# Substitutions in a minibinder against a viral dATP/dGTP diphosphohydrolase domain

This site posed the problem of covering a broad, mostly nonpolar helical surface while accommodating the charged side chains and exposed backbone around it. The target was a viral dATP/dGTP diphosphohydrolase N-terminal domain-containing protein, and the binder was an 84-residue minibinder. All structures and binding outcomes here were computed predictions, not experimental measurements.

Target sequence: MITVDDLAAAMREAYGLHVGEPVKPWAQADKDKQEAWRVCVRAALEAMRTPSDSAGRAVNVLTGKPLNDPQGAVLAHFVLRETIDAILEEG

Starting binder: SLANLSPFEFLTIFIIKKSLEEHPEEFVKLFRDSAKKYPKEEREELYKLMIDALENLIENTDDPEVKETYKELKKKFEELKKES

The two are predicted to dock like this:
Amino acid sequence: MITVDDLAAAMREAYGLHVGEPVKPWAQADKDKQEAWRVCVRAALEAMRTPSDSAGRAVNVLTGKPLNDPQGAVLAHFVLRETIDAILEEG
Amino acid sequence: SLANLSPFEFLTIFIIKKSLEEHPEEFVKLFRDSAKKYPKEEREELYKLMIDALENLIENTDDPEVKETYKELKKKFEELKKES
């Protein structure tokens, strides 16, 4: 199962790429910063429980469909709600 | 590029790709157990959408190990759709 830490590590790495600053491996990151990233991820996951056009567009991109295909939103909302609940319950 | 995505788009793609590629058996179980909460017609539509998504992923994936994982997942969801 994907964990909050998996997501926090991925977001931290993406942030480092965005600002042009390489990051240490997650296990070597400062513990206070690790917790800050976990808090941010949990907040983002809570917000993602609400259906959004952004999640539908992301699924359409991932699956090679037109950006506004309504089937992407249906699939995204189903998968995200169930997976987010599982991630938050475990971690 | 993942760096050009909003945080919501990034997390959506990351969660789905990671689930399919690294936790395929857990994803199938979660999908099946969750789909049972829906009426038969809606449940069959969810399976169809997942199968269609996997067909596109198989076509667009160059990594042979990942492509094989998507093919195995597609077979599993096809079996589950027939059972639904």

Binder helix 1 lay across target residues including L7, M11, M48 and L62. Helix 2 met target F78, V79, E82 and T83, and helix 3 reached target L62, T63, Q71 and V74. Each mutant was made from and compared with the reference, the best design up to that point, initially the starting binder. Residues belong to the binder unless marked as the target's.

1. With H23I/L57V, binding was predicted to be poorer. In the loop after helix 1, H23 had hydrogen-bonded to the backbone of target M1; isoleucine touched target M1 and I2 but had no polar group for that bond. In helix 3, V57 met target T63 instead of L62. Either change could have been responsible.

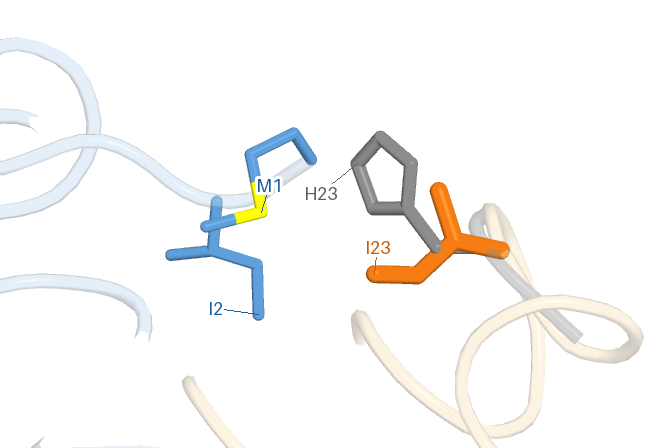
H23I beside target M1 and I2, with the old side chain gray, the new one orange and target residues blue. Only one of the repeated predictions is pictured each time, with dashes for its possible hydrogen bonds; the description keeps to bonds found in a majority of the models.

2. The predicted change in binding for F10M/K17R was negligible. In helix 1, M10 kept no steady contact where the ring had covered target A10, M11 and A14, and R17 only grazed target L62, against which lysine had rested. The contacts did not explain why these losses cost so little. The reference stayed.

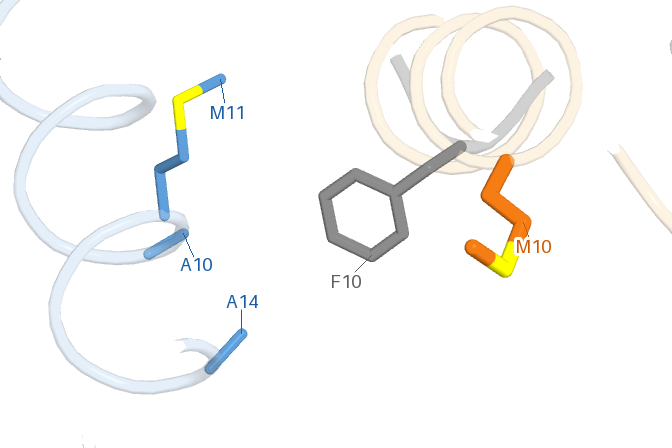
F10M with target A10, M11 and A14.

3. For F14V/F27R, the computed verdict was strongly unfavorable. The smaller V14 in helix 1 kept target L7 but lost target A10. In helix 2, R27 exchanged packing against target V79 for a hydrogen bond to target T83. A charge in nonpolar surroundings was plausibly costly, though the two effects were not separated.

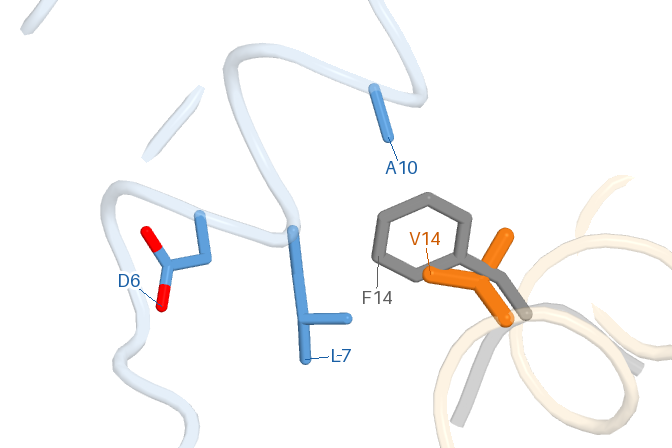
F14V with target D6, L7 and A10.

4. Upon L11N/H23Y, the complex was predicted to form less readily. L11 in helix 1 had touched target L7, M11 and M48, of which polar asparagine kept only the last. Y23 reached target M1 and I2 but, like isoleucine earlier, lacked the backbone hydrogen bond. Both losses may have contributed.

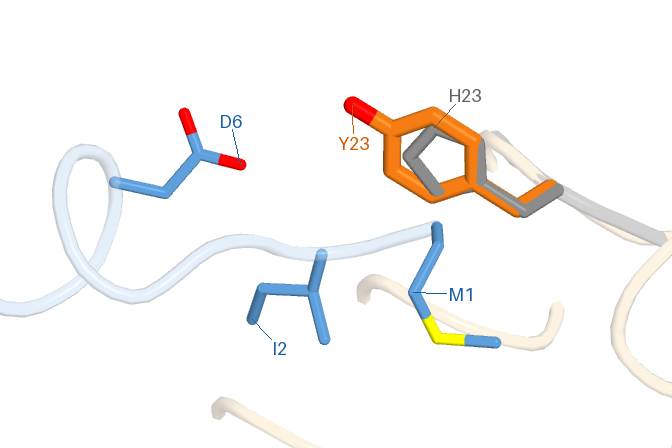
H23Y with target M1, I2 and D6.

5. In the model, K18R/N60R appeared to leave the binder better at binding, and this mutant became the reference. R18 in helix 1 kept the contact with target I2. In helix 3, N60 had hardly reached target G64, whereas the longer arginine lay against target T63 and G64 and hydrogen-bonded to the backbone of target V61 and L62. This may have outweighed the loss of N56's hydrogen bond to target T63, but neither substitution was tested alone.

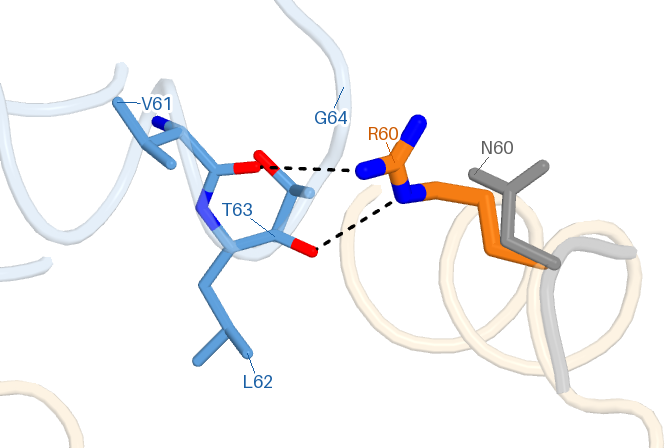
N60R with target V61, L62, T63 and G64.

6. Binding was computed for I13D/N56G, which helped, and both substitutions were carried forward. D13 in helix 1 largely withdrew from target A58, as did G56 in helix 3 from target T63. Meanwhile I15 gained contact with target I87, and A53 with target T63. The benefit may have come indirectly, from neighbors settling closer.

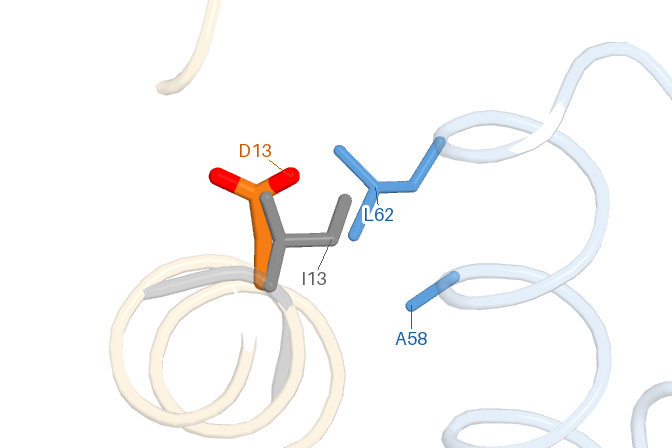
I13D with target A58 and L62.

7. With F8M, binding was expected to be comparable, and the reference was retained. Near the start of helix 1, methionine kept target M48 and traded target A47 for S54. A flexible nonpolar chain apparently served about as well as the ring.

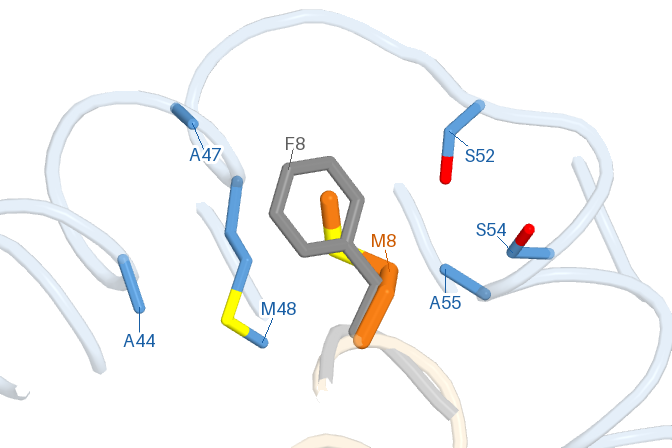
F8M with target A44, A47, M48, S52, S54 and A55.

8. The predicted change for I15Y/L57F was a large decrease in binding. I15 in helix 1 had nestled among target I2, L7, L80, T83 and I87. Tyrosine lost both leucines, and F10 parted from target A10 and A14, suggesting that the ring displaced the helix. F57 added target T63 to its contacts, but its bulk could also have contributed.

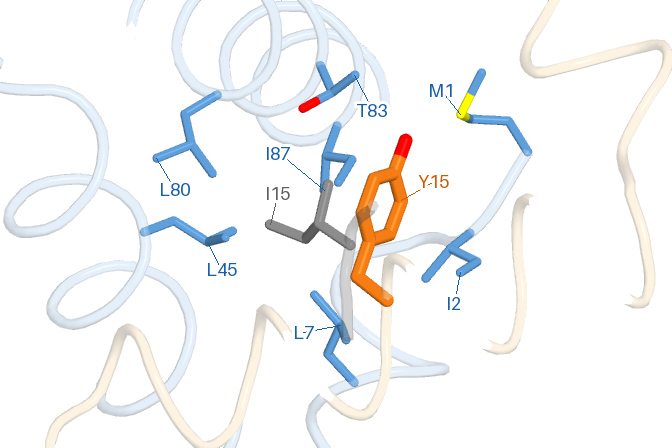
I15Y with target M1, I2, L7, L45, L80, T83 and I87.

9. For E9K/D52N, the modelled verdict was unfavorable. E9 in helix 1 had formed a salt bridge with target R57 and touched target S54 and A58. Lysine lost the bridge and loosened both contacts. Position 52 in helix 3 scarcely met the target in either form, making the charge reversal the likelier cause.

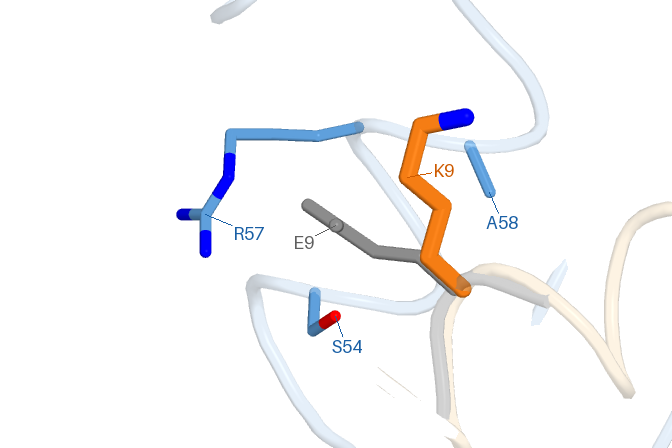
E9K with target S54, R57 and A58.

10. Upon S19F/L30H, the modelled complex formed less readily. F19 in helix 1 made fuller contact with target I2 and T83, and H30 in helix 2 kept target E82 while adding a hydrogen bond to target T83. However, I15 lost that threonine, so the new side chains may have crowded existing packing.

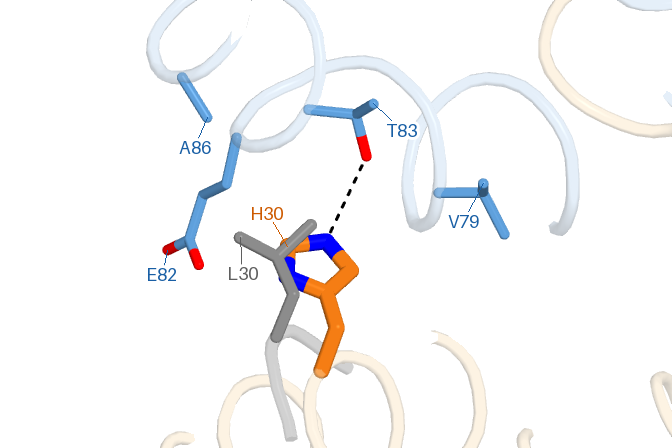
L30H with target V79, E82, T83 and A86.

11. In the model, R60L left binding no better or worse, and arginine was kept. Leucine touched only target T63, giving up target G64 and both backbone hydrogen bonds. Those bonds therefore seemed dispensable here, a reason not to credit them with the gain in mutant 5.

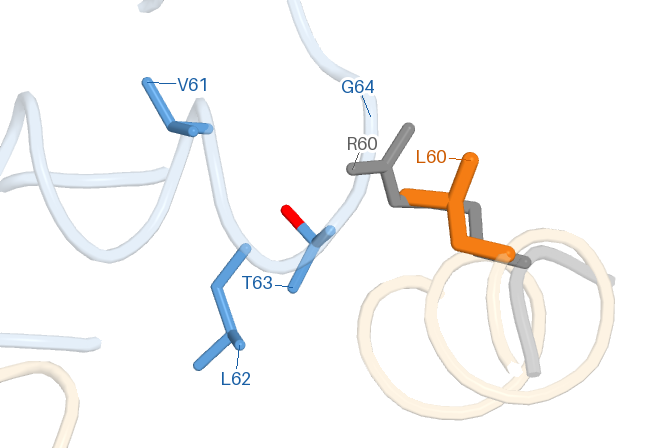
R60L with target V61, L62, T63 and G64.

12. Binding was computed for T12M/I15W, which hurt it greatly. In helix 1, M12 kept target A55 and L80 but lost target A58. W15 reached target I84 and lost target L7, while L11 separated from target M11. As with tyrosine, a large ring at 15 may have disturbed the fit, although M12 could have shared the blame.

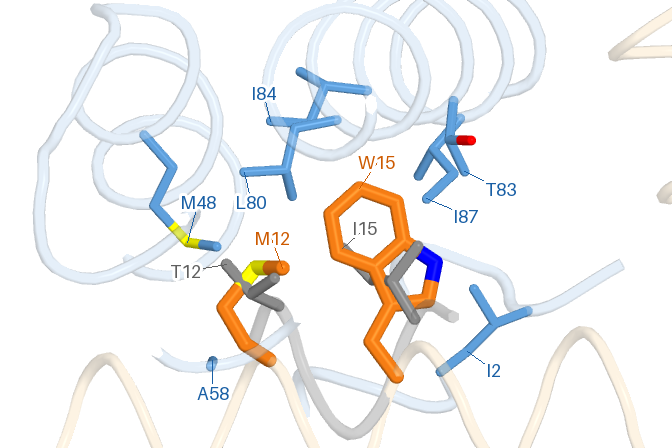
I15W and T12M with target I2, M48, A58, L80, T83, I84 and I87.

13. With T12S/L49E, binding was predicted to be far poorer. Lacking threonine's methyl group, S12 lost target A55 and A58, and the nearby E9 salt bridge also disappeared. In helix 3, E49 made a backbone hydrogen bond to target Q71 but set a charged side chain against target V74 and L75. Both changes plausibly suited these nonpolar patches badly.

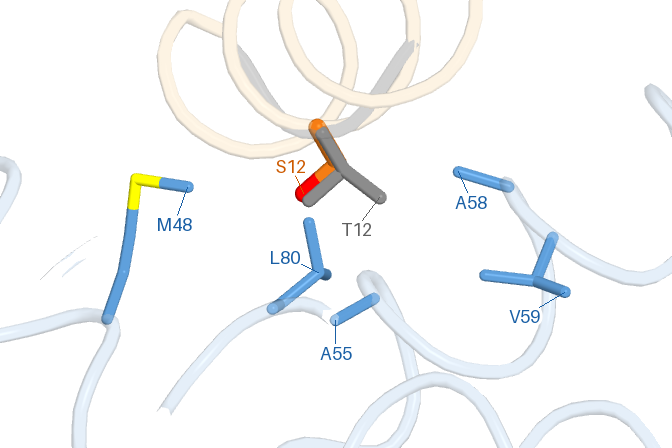
T12S with target M48, A55, A58, V59 and L80.

14. The computed change in binding for L30K was essentially none, so the reference stood. Leucine had rested against target E82, whereas lysine only brushed target E82 and A86, forming no salt bridge. Its long aliphatic stem may have been an adequate replacement.

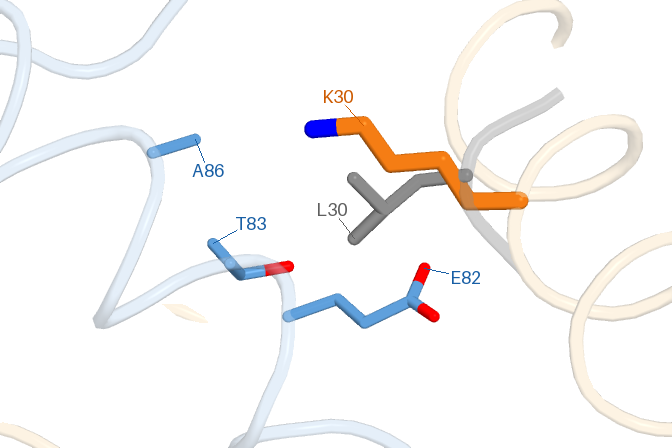
L30K with target E82, T83 and A86.

15. For E9N/H23F, the predicted verdict was unfavorable. Neutral N9 hydrogen-bonded to target S54 but lost the salt bridge to target R57. F23 touched target M1 and I2 without histidine's backbone hydrogen bond. Both losses echoed earlier mutants, though neither was isolated.

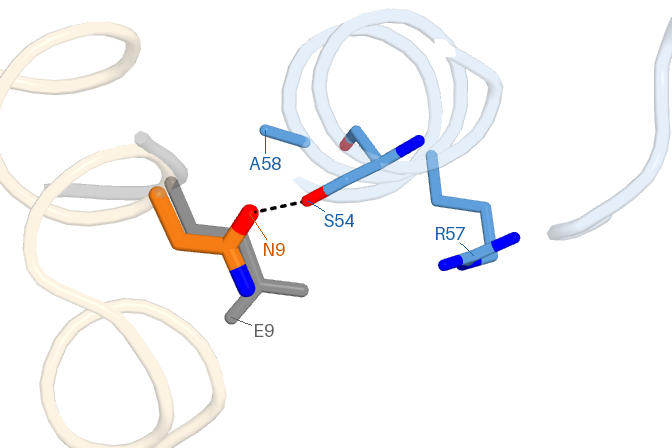
E9N with target S54, R57 and A58.

16. Upon S34G, the complex was predicted to form more readily, and this mutant became the reference. S34 in helix 2 had touched target F78 and hydrogen-bonded to target E82; glycine barely reached either. F27 gained target T83 as I15 lost it, and L30 shifted from target E82 to A86. Removing the side chain perhaps let the helix seat better, even at the price of a hydrogen bond.

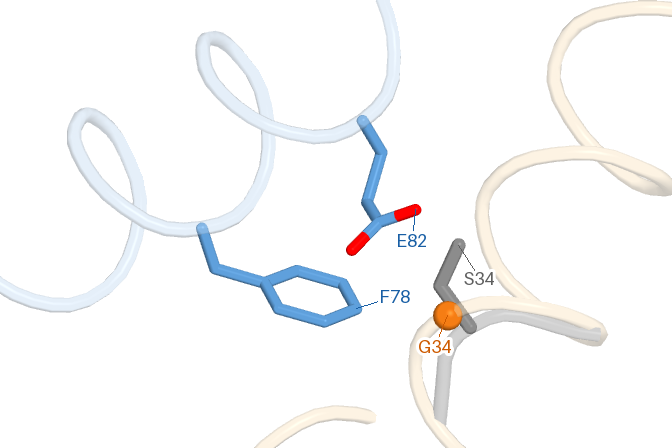
S34G with target F78 and E82.

17. In the model, L30N appeared to leave the binder worse at binding. Asparagine lost target A86 and only skimmed target E82. E26 also lost its hydrogen bond to the backbone of target M1, and F27 its contact with target T83. Together with the histidine and lysine mutants, made on an earlier reference, this suggested that position 30 preferred some aliphatic length.

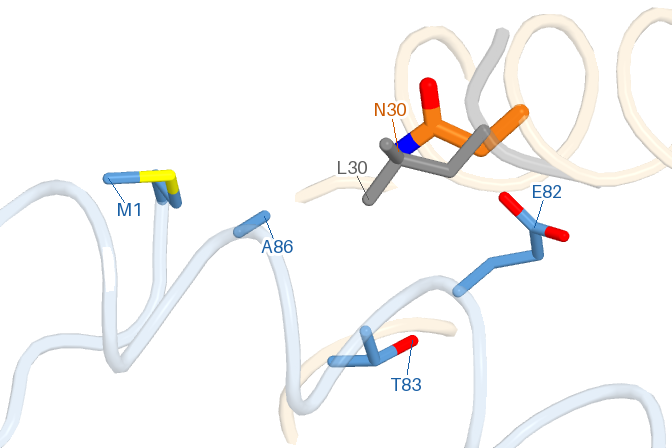
L30N with target M1, E82, T83 and A86.

18. Binding was computed for F8N/F14Y, which neither helped nor hurt and was not carried forward. N8 replaced packing against target A44, A47 and M48 with hydrogen bonds to target S52 and S54, possibly an even exchange. Y14 preserved the ring's contacts with target L7 and A10.

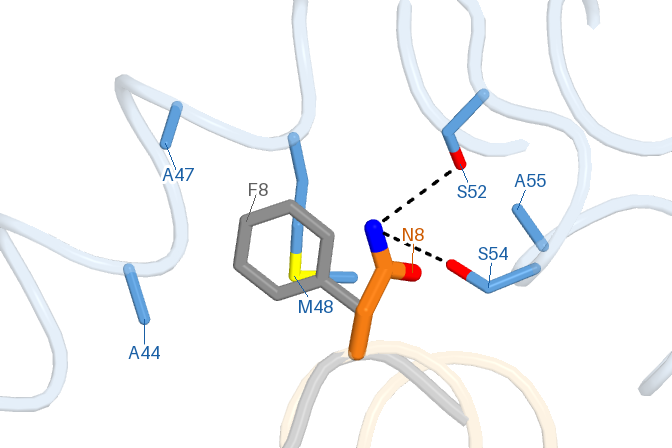
F8N with target A44, A47, M48, S52, S54 and A55.

19. With F27Y, binding was expected to be far poorer. Tyrosine kept target V79 but lost target T83, and I15 lost target I87, although other contacts formed. Since only a hydroxyl had been added, this spot probably had little tolerance for extra length or polarity, consistent with the earlier arginine mutant.

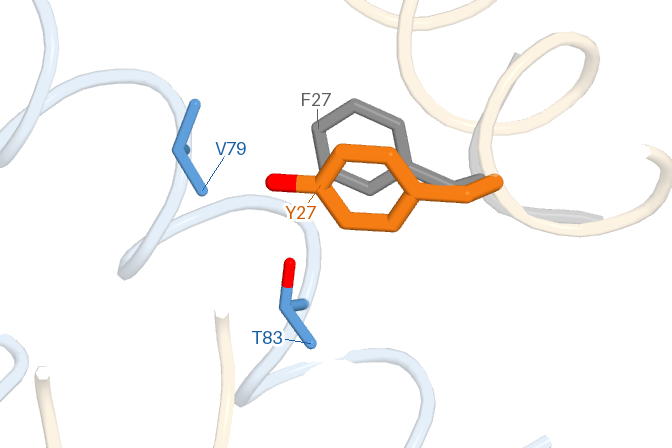
F27Y with target V79 and T83.

The best design overall was mutant 16, which carried I13D/K18R/S34G/N56G/N60R. It was predicted to bind far better than the starting binder, and its interface was modelled with confidence.

Final binder: SLANLSPFEFLTDFIIKRSLEEHPEEFVKLFRDGAKKYPKEEREELYKLMIDALEGLIERTDDPEVKETYKELKKKFEELKKES

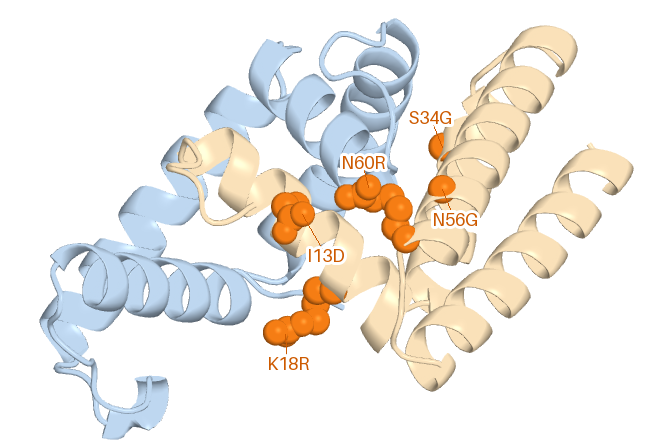
The final complex, with the target pale blue, the binder pale orange and side chains that differ from the start as orange spheres.

The predictions favored a closely fitted nonpolar center. On helix 1, this meant leucine at 11 against target L7, M11 and M48, threonine at 12 against target A55, A58 and L80, an aromatic ring at 14, and isoleucine at 15 among target I2, L7 and I87. F27 against target V79 and L49 against target V74 extended that surface. Of these, only F27 was tested alone. F31, Y38 and L46 covered target F78 but were never varied.

Around that center, the predictions favored an acid at 9 facing target R57, histidine at 23 for the backbone of target M1, leucine or lysine at 30, and glycine at 34. D13/G56 and R18/R60 were favored as pairs, although leucine served as well at 60, and position 8 accepted quite different side chains. They argued against large rings at 15, polar groups at 27, asparagine at 30 and, less certainly, polar or charged replacements at 11 and 49. An added contact or hydrogen bond was not in itself a reliable sign of better predicted binding.